Student: The target is integration host factor subunit beta from Candidatus Hydrogenedentes, with this sequence: MTKRDLVIKVAERLGFTQNMVGDVVQATLDTVTDCLAKGHRLEIRNFGVFEVKKRDARIGRNPRTGQEVAIGEKRVATFKPGKALKEYVEGAGPRPTFDDQQTES

The starting design is a 71-residue minibinder: SPESEEANKQFVMLALIFYGIFFSFLEVAKDFLRRVKRIARRYGLEEAAEIIQAMIDEVEEMMEEEEEEEQ

Co-folded model of the target and the binder:
């Protein structure tokens, strides 16, 4: 499944044009990208956490040539799936939703 | 026009669906709203852009309140 396939599915499900959905999806991805580039953590309830982890500088090896290369200190974007997402994927839980716990009155 | 009103309403609804992803981090939510405001203007959806600007103003007000509480 590509980004284009995702846009088509969302547009069809929600009844919007593919162009509008595509532009808004891109804006969403750009927002996440810039958030992570600034080193910020982004948590999406019931979905998971996007964050940046720091890896120490080290000596690596080119797998094609065997030559040693210096690998500088690196920031790595990561995604940690939330519990609800993992359970749904495993077939062990309900589809994740946003829970609005309004009081009944 | 009825067609223009519907397009404006549809764009705002679409933006709000994705805006909810970022609501827990106001600075990120504001950045998203600014991006979708520009998209609305490219489509000529001026009423949608105005509604989104009002949402940006509200987020900025909430950010000011958070800064005051941190003092």
């Amino acid at each position: 499944m590509t980004k284009r396939d995702l846009v088509i599915k969302v547009a069809e499900r929600l009844g919007f044009t593919q162009n509008m959905v595509g532009d808004v999806v891109q804006a969403t991805l750009d927002t996440v990208t810039d958030c992570l580039a600034k080193g910020h953590r982004l948590e999406i309830r019931n979905f998971g956490v996007f964050e940046v982890k720091k890896r120490d500088a080290r000596i690596g090896r080119n797998p094609r040539t065997g030559q040693e290369v210096a690998i500088g200190e690196k920031r790595v974007a990561t995604f940690k799936p939330g519990k609800a997402l993992k359970e749904y994927v495993e077939g062990a839980g309900p589809r994740p939703t946003f829970d609005d716990q309004q009081t009944e009155s | 026009s009825p067609e223009s009103e519907e397009a404006n309403k549809q764009f705002v609804m679409l933006a709000l669906i994705f805006y909810g992803i970022f609501f827990s981090f106001l600075e990120v939510a504001k950045d998203f709203l600014r991006r979708v405001k520009r998209i609305a203007r490219r489509y000529g959806l001026e009423e949608a852009a105005e509604i989104i600007q009002a949402m940006i103003d509200e987020v900025e007000e909430m950010m000011e309140e958070e800064e005051e509480e941190e003092q």

Where do the two meet?

Tutor: Mainly along a helical stretch of the target, from Met20 through Val24 and Thr28 to Cys35, and at the strand residues Leu42 and Ile44. The binder's first two helices cover this largely hydrophobic surface and reach the acidic Asp23, Asp30 and Asp34 beside it. None of these binders has been made or assayed, so every structure and outcome here is a prediction. Each mutant is compared with the baseline, the best design so far.

Student: Take Q10Y+F25H+R42E. The binder's Gln10 rests on target Phe16, its Phe25 lies against His40, and its Arg42 grazes Asp23. What happens?

Tutor: The set is predicted to be harmless but no help, so the baseline stays. Tyr10 still meets Phe16, His25 packs against target Leu42 and hydrogen-bonds to the Glu43 backbone, and Glu42 has no lasting contact. Gains and losses may cancel, or all may be small.

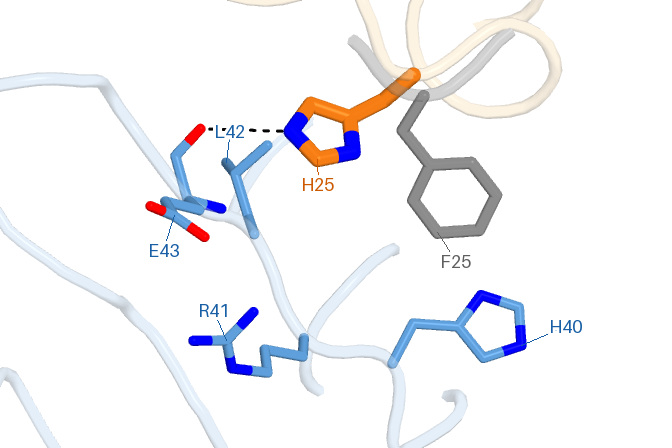
F25H near target His40, Arg41, Leu42 and Glu43, with the old side chain gray, the new one orange and target residues blue. Dashes in these pictures mark polar contacts in a single prediction; the discussion ignores those that don't recur across predictions.

Student: What about F18N? Phe18, in the binder's first helix, lies on target Val24, Val25 and Thr28.

Tutor: It is far inferior by the score, and the binder can no longer be placed with confidence. A small polar amide is probably a poor substitute for a ring that buries those methyl-rich side chains.

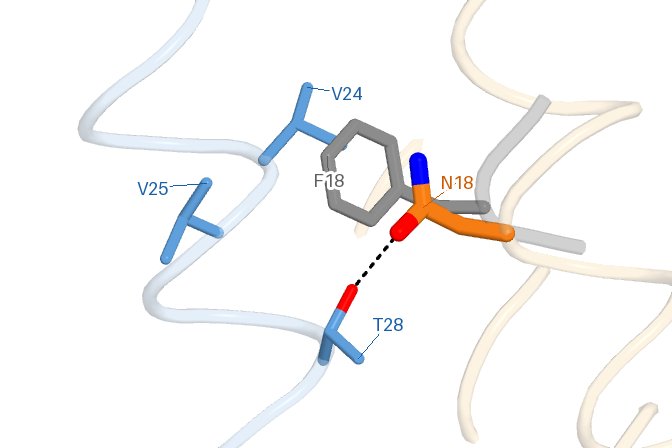
F18N beside target Val24, Val25 and Thr28.

Student: G20R changes a glycine in the same helix that has no regular contact with the target.

Tutor: That is predicted to be helpful, and it becomes the baseline. Arg20 lies against Asp99, in the target's acidic tail, and forms a salt bridge with it. The long, positive side chain likely reaches a partner that glycine cannot, and replacing glycine may also steady the helix.

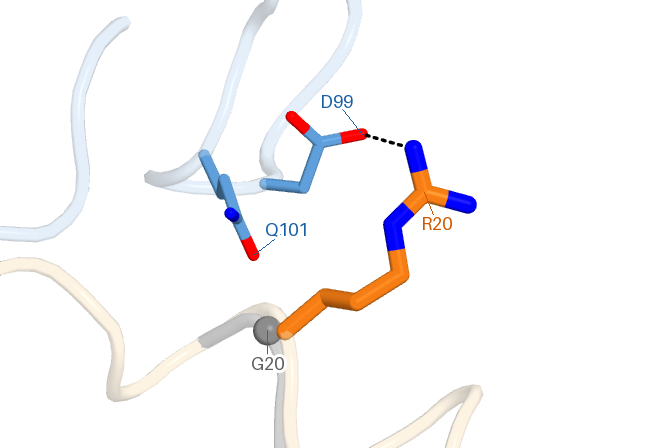
G20R with target Asp99 and Gln101.

Student: And M13Q? The binder's Met13 has no steady partner on the target either.

Tutor: The score is about level, so the mutation is left out. Gln13 just brushes target Phe16, while the salt bridge from binder Arg20 to Asp99 disappears. That hints that the bridge is not the whole of arginine's benefit.

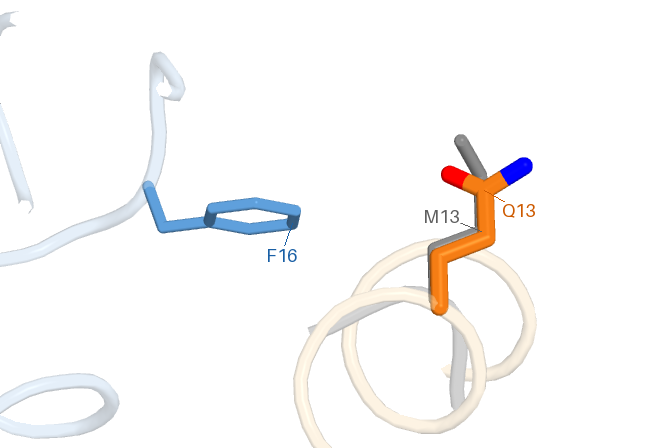
M13Q next to target Phe16.

Student: In the binder's loop, Ser24 hydrogen-bonds to target Asp100. How does S24N fare?

Tutor: It is predicted to be harmless, without improving on the baseline. Asn24 holds no steady contact, so the serine's bond seems to be worth little, perhaps because water competes well for exposed polar groups.

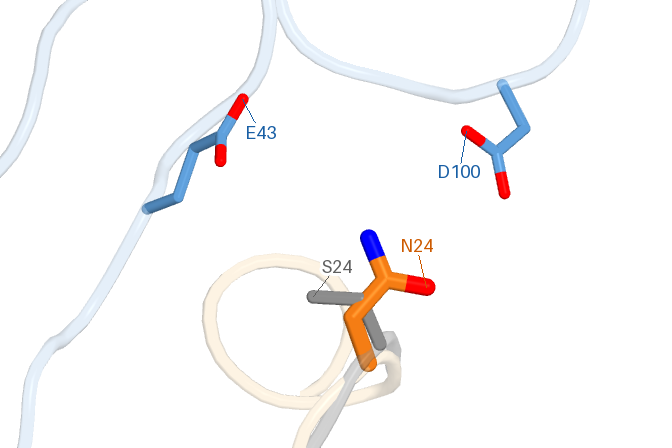
S24N with target Glu43 and Asp100.

Student: Next is F18Y+F22K+R35H. Binder Phe18 covers target Val24, Val25 and Thr28, and Phe22 covers Thr28, Thr31, Val32 and Leu42. Arg35, in the second helix, lies along Ala27 and Asp30, hydrogen-bonds to Thr31 and pairs with Asp34.

Tutor: Together they are predicted to be very harmful, and no reliable arrangement of the complex emerges. A hydroxyl and a charge enter hydrophobic surroundings, while histidine is shorter than arginine and mostly uncharged. Any of these could be costly, and the blame cannot be divided.

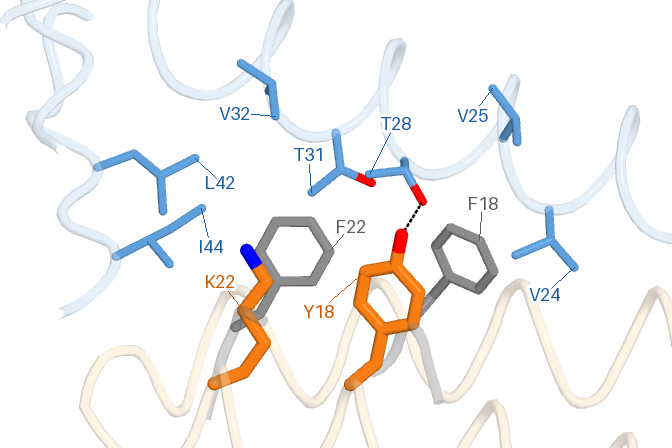
F22K and F18Y among target Val24, Val25, Thr28, Thr31, Val32, Leu42 and Ile44.

Student: Consider F11Y+M13L+F23W. Binder Phe11 sits on target Val24, Met13 has no firm contact, and Phe23 in the loop leans on Asp100 and Gln101.

Tutor: This mutant is inferior by the score and is dropped. Tyr11 packs against Met20 and Val24, Leu13 stays out of contact, and Trp23 loses touch with the tail. That loss, or a hydroxyl near the hydrophobic surface, could be responsible, but neither is tested alone.

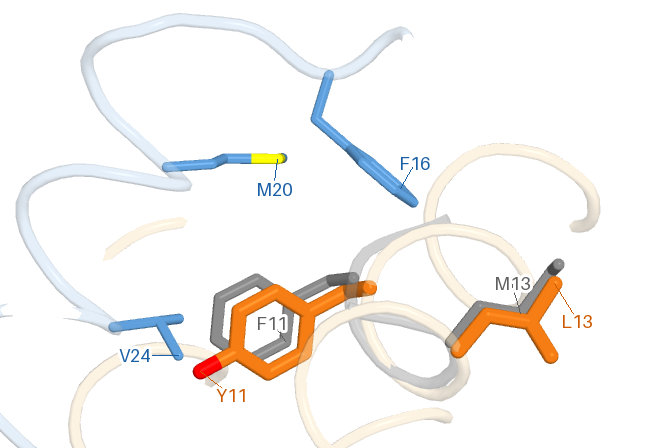
F11Y and M13L near target Phe16, Met20 and Val24.

Student: What does I17M do, given that binder Ile17 touches the target's Leu14?

Tutor: The prediction is neutral, and the baseline keeps isoleucine. Met17 touches the same leucine, so one medium-sized hydrophobic side chain apparently serves as well as the other.

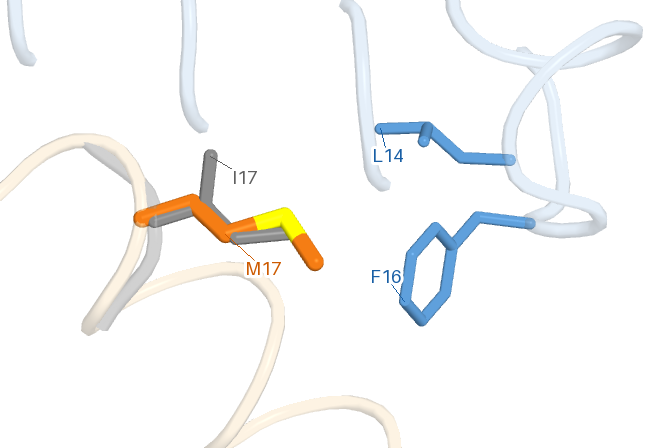
I17M beside target Leu14 and Phe16.

Student: Now M13Q+I21L+V28A. Binder Met13 is still without a partner, Ile21 meets target Ile44, and Val28 in the second helix meets Cys35.

Tutor: The combination is superior by the score, and all three mutations join G20R in the baseline. Gln13 grazes Phe16, Leu21 stays on Ile44, and Ala28 only skims Thr31. Binder Phe25 now reaches Cys35, while Ile17 leaves target Leu14 and Arg35 loses its hydrogen bond to Thr31.

Student: Which mutation deserves the credit?

Tutor: That is unresolved, although M13Q alone makes no difference. The smaller alanine may make room for Phe25, and leucine and alanine both suit helices better than the beta-branched residues they replace. The contacts alone show no obvious net gain.

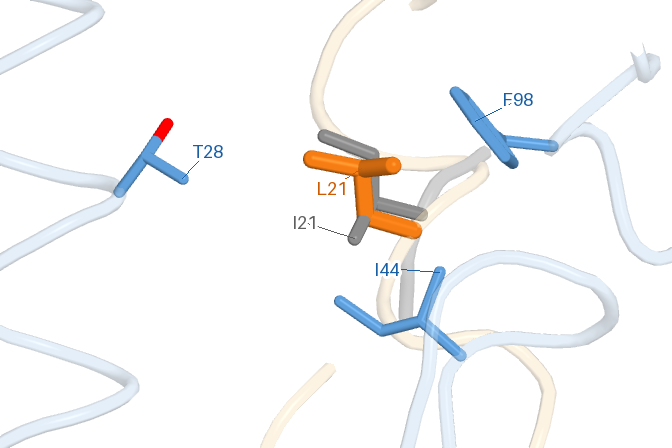
I21L with target Thr28, Ile44 and Phe98.

Student: In this baseline, binder Phe23 rests on target Asp100. What about F23E?

Tutor: It is predicted to be harmless, though it earns no place in the baseline. Glu23 hardly touches Asp100. Since even a negative charge is tolerated beside the acidic tail, the ring's contact there probably contributes little.

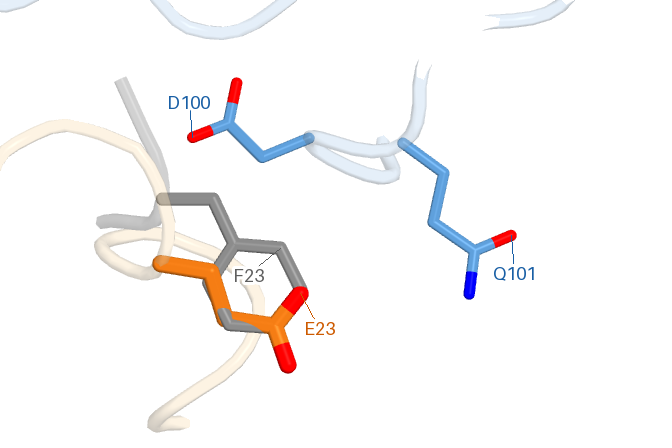
F23E near target Asp100 and Gln101.

Student: F22Y adds a hydroxyl to the binder ring that lies on target Thr28, Thr31, Val32 and Leu42.

Tutor: The change is predicted to be harmful, so phenylalanine stays. Tyr22 hydrogen-bonds to the Thr28 backbone and keeps Thr31 and Leu42, but no longer packs against Thr28 or Val32. Elsewhere, binder Ile17 regains target Leu14 and Arg35 regains its bond to Thr31. The new bonds apparently fail to repay the lost packing and the cost of burying a hydroxyl.

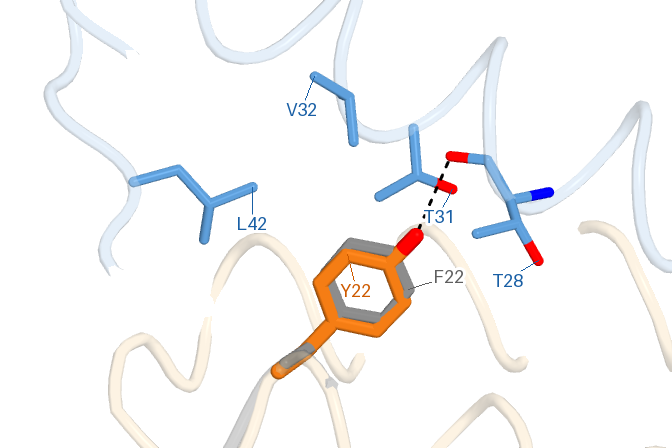
F22Y among target Thr28, Thr31, Val32 and Leu42.

Student: Then L14E+R35M+V36W. The binder's Leu14 nestles among target Phe16, Met20, Val21 and Val24. Its Arg35 lies by Ala27 and forms salt bridges with Asp30 and Asp34, and its Val36 touches Val24.

Tutor: By the score this is far inferior, with no trustworthy placement on the target. Glutamate brings charge into a hydrophobic cluster, methionine cannot form salt bridges, and tryptophan may be too large for the valine's space. All are plausible causes, and this mutant cannot separate them.

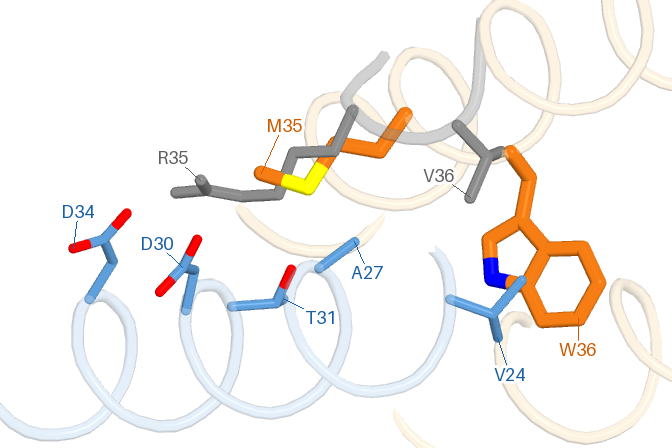
R35M and V36W with target Val24, Ala27, Asp30, Thr31 and Asp34.

Student: D57R reverses a charge in the binder's third helix, where Asp57 has no steady contact with the target.

Tutor: The score hardly moves, and the baseline stands. Arg57 finds no partner either, presumably because it is too far from the interface.

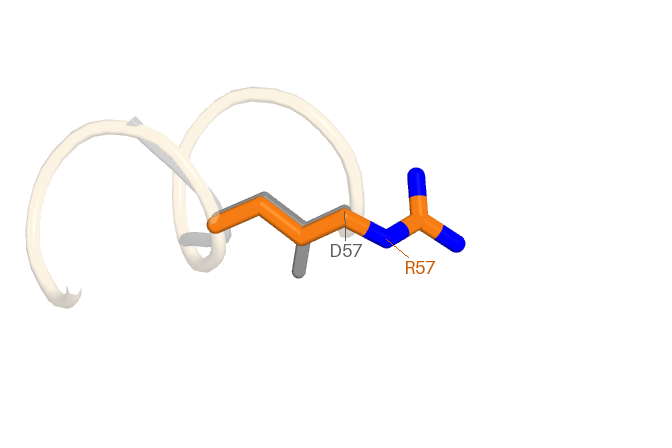
D57R, with no target residue close enough to draw.

Student: And E47D? Binder Glu47 is in that helix too, also without a regular partner.

Tutor: It is predicted to be harmless and brings no gain, so it is not kept. Asp47 preserves the charge and stays clear of the target, which likely explains the indifference.

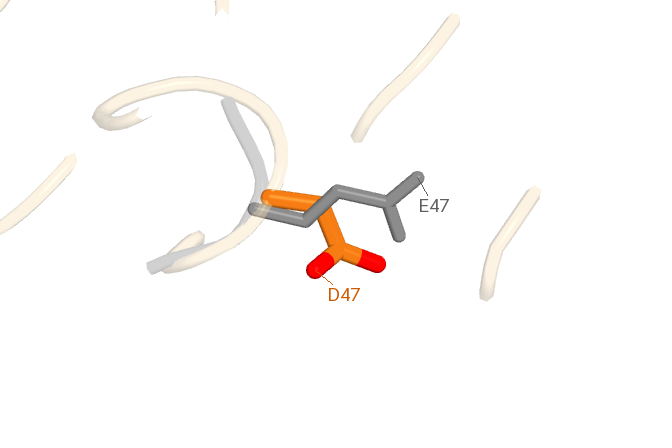
E47D, with no target residue within drawing range.

Student: R20L replaces the binder arginine that packs and pairs with target Asp99. How does it compare?

Tutor: It is inferior by the score, and arginine remains. Leu20 loses Asp99 and only brushes Asp100. Leucine also suits helices, so arginine's advantage over both it and glycine probably involves reach and positive charge near the acidic tail.

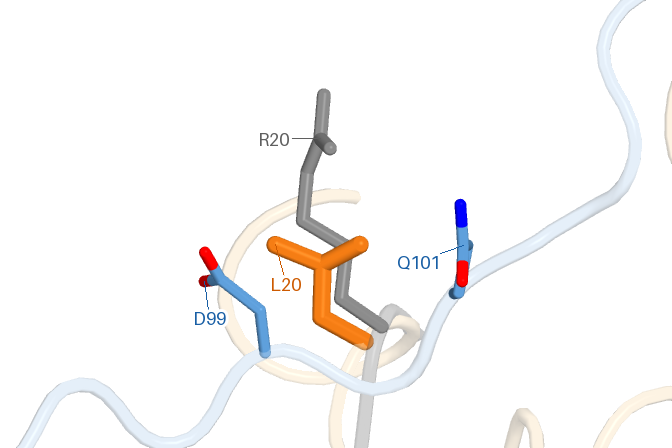
R20L with target Asp99 and Gln101.

Student: What of F18A+F23A+V36L? Binder Phe18 lies on target Val24, Val25 and Thr28, Phe23 on Asp100, and Val36 on Val24.

Tutor: These are predicted to be harmful together, and are not adopted. Neither alanine holds a contact, while Leu36 keeps Val24. Binder Arg20 also loses its salt bridge, and Phe32 comes away from Val24. Losing Phe18 is the likeliest cause, given how F18N and F23E fare alone, but this mutant does not isolate it.

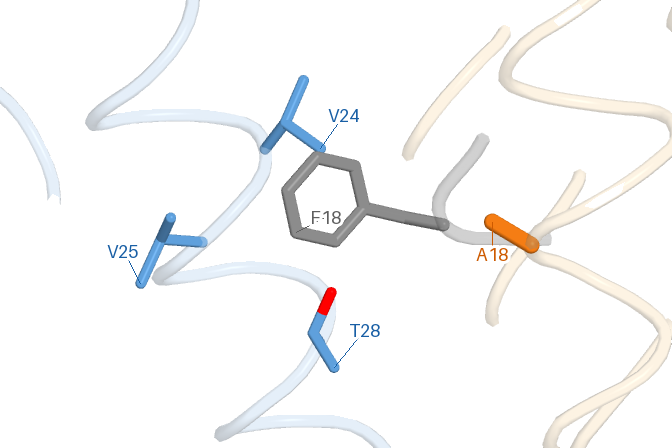
F18A beside target Val24, Val25 and Thr28.

Student: Which design comes out best overall?

Tutor: The one carrying M13Q+G20R+I21L+V28A, which is far superior to the start by the score and has a confidently predicted interface: SPESEEANKQFVQLALIFYRLFFSFLEAAKDFLRRVKRIARRYGLEEAAEIIQAMIDEVEEMMEEEEEEEQ

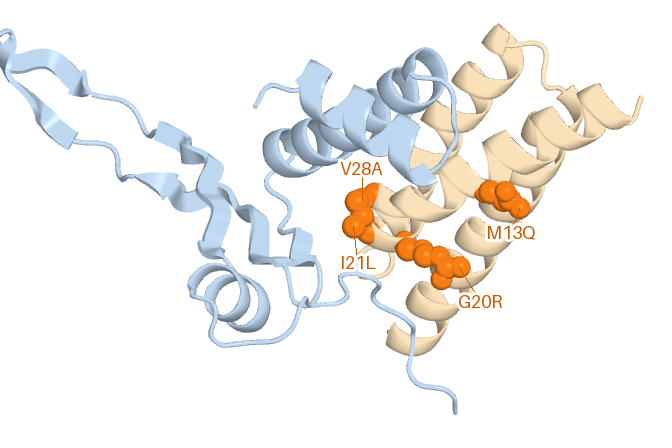
The whole final complex, with the target pale blue, the binder pale orange and side chains that differ from the start as orange spheres.

Student: So what does this target want from a binder?

Tutor: The predictions favor a hydrophobic center with charged partners around it. Binder Phe18 and Phe22 have the clearest support, as plain aromatic rings covering the target from Val24 to Val32 and across to Leu42. Phe11, Leu14, Leu21, Phe32 and Val36 extend that packing, and Tyr43 hydrogen-bonds to target Asn19 and Asp23, though none is tested alone. Alanine at 28 accompanies the move of Phe25 onto target Cys35.

At the edge, they favor arginine at binder position 20, facing Asp99. Arg35 pairs with target Asp30 and Asp34, Arg42 with Asp23, and Glu27 with Lys38, but the separate worth of those pairs is unknown.

They argue against a small polar residue at binder position 18, even an added hydroxyl at 22, and leucine at 20. Charge at 14 or 22, bulk at 36 and loss of Arg35 are suspect, though seen only in combinations. The single changes at 13, 17, 23, 24, 47 and 57 matter little, so the first priority is keeping the central packing intact.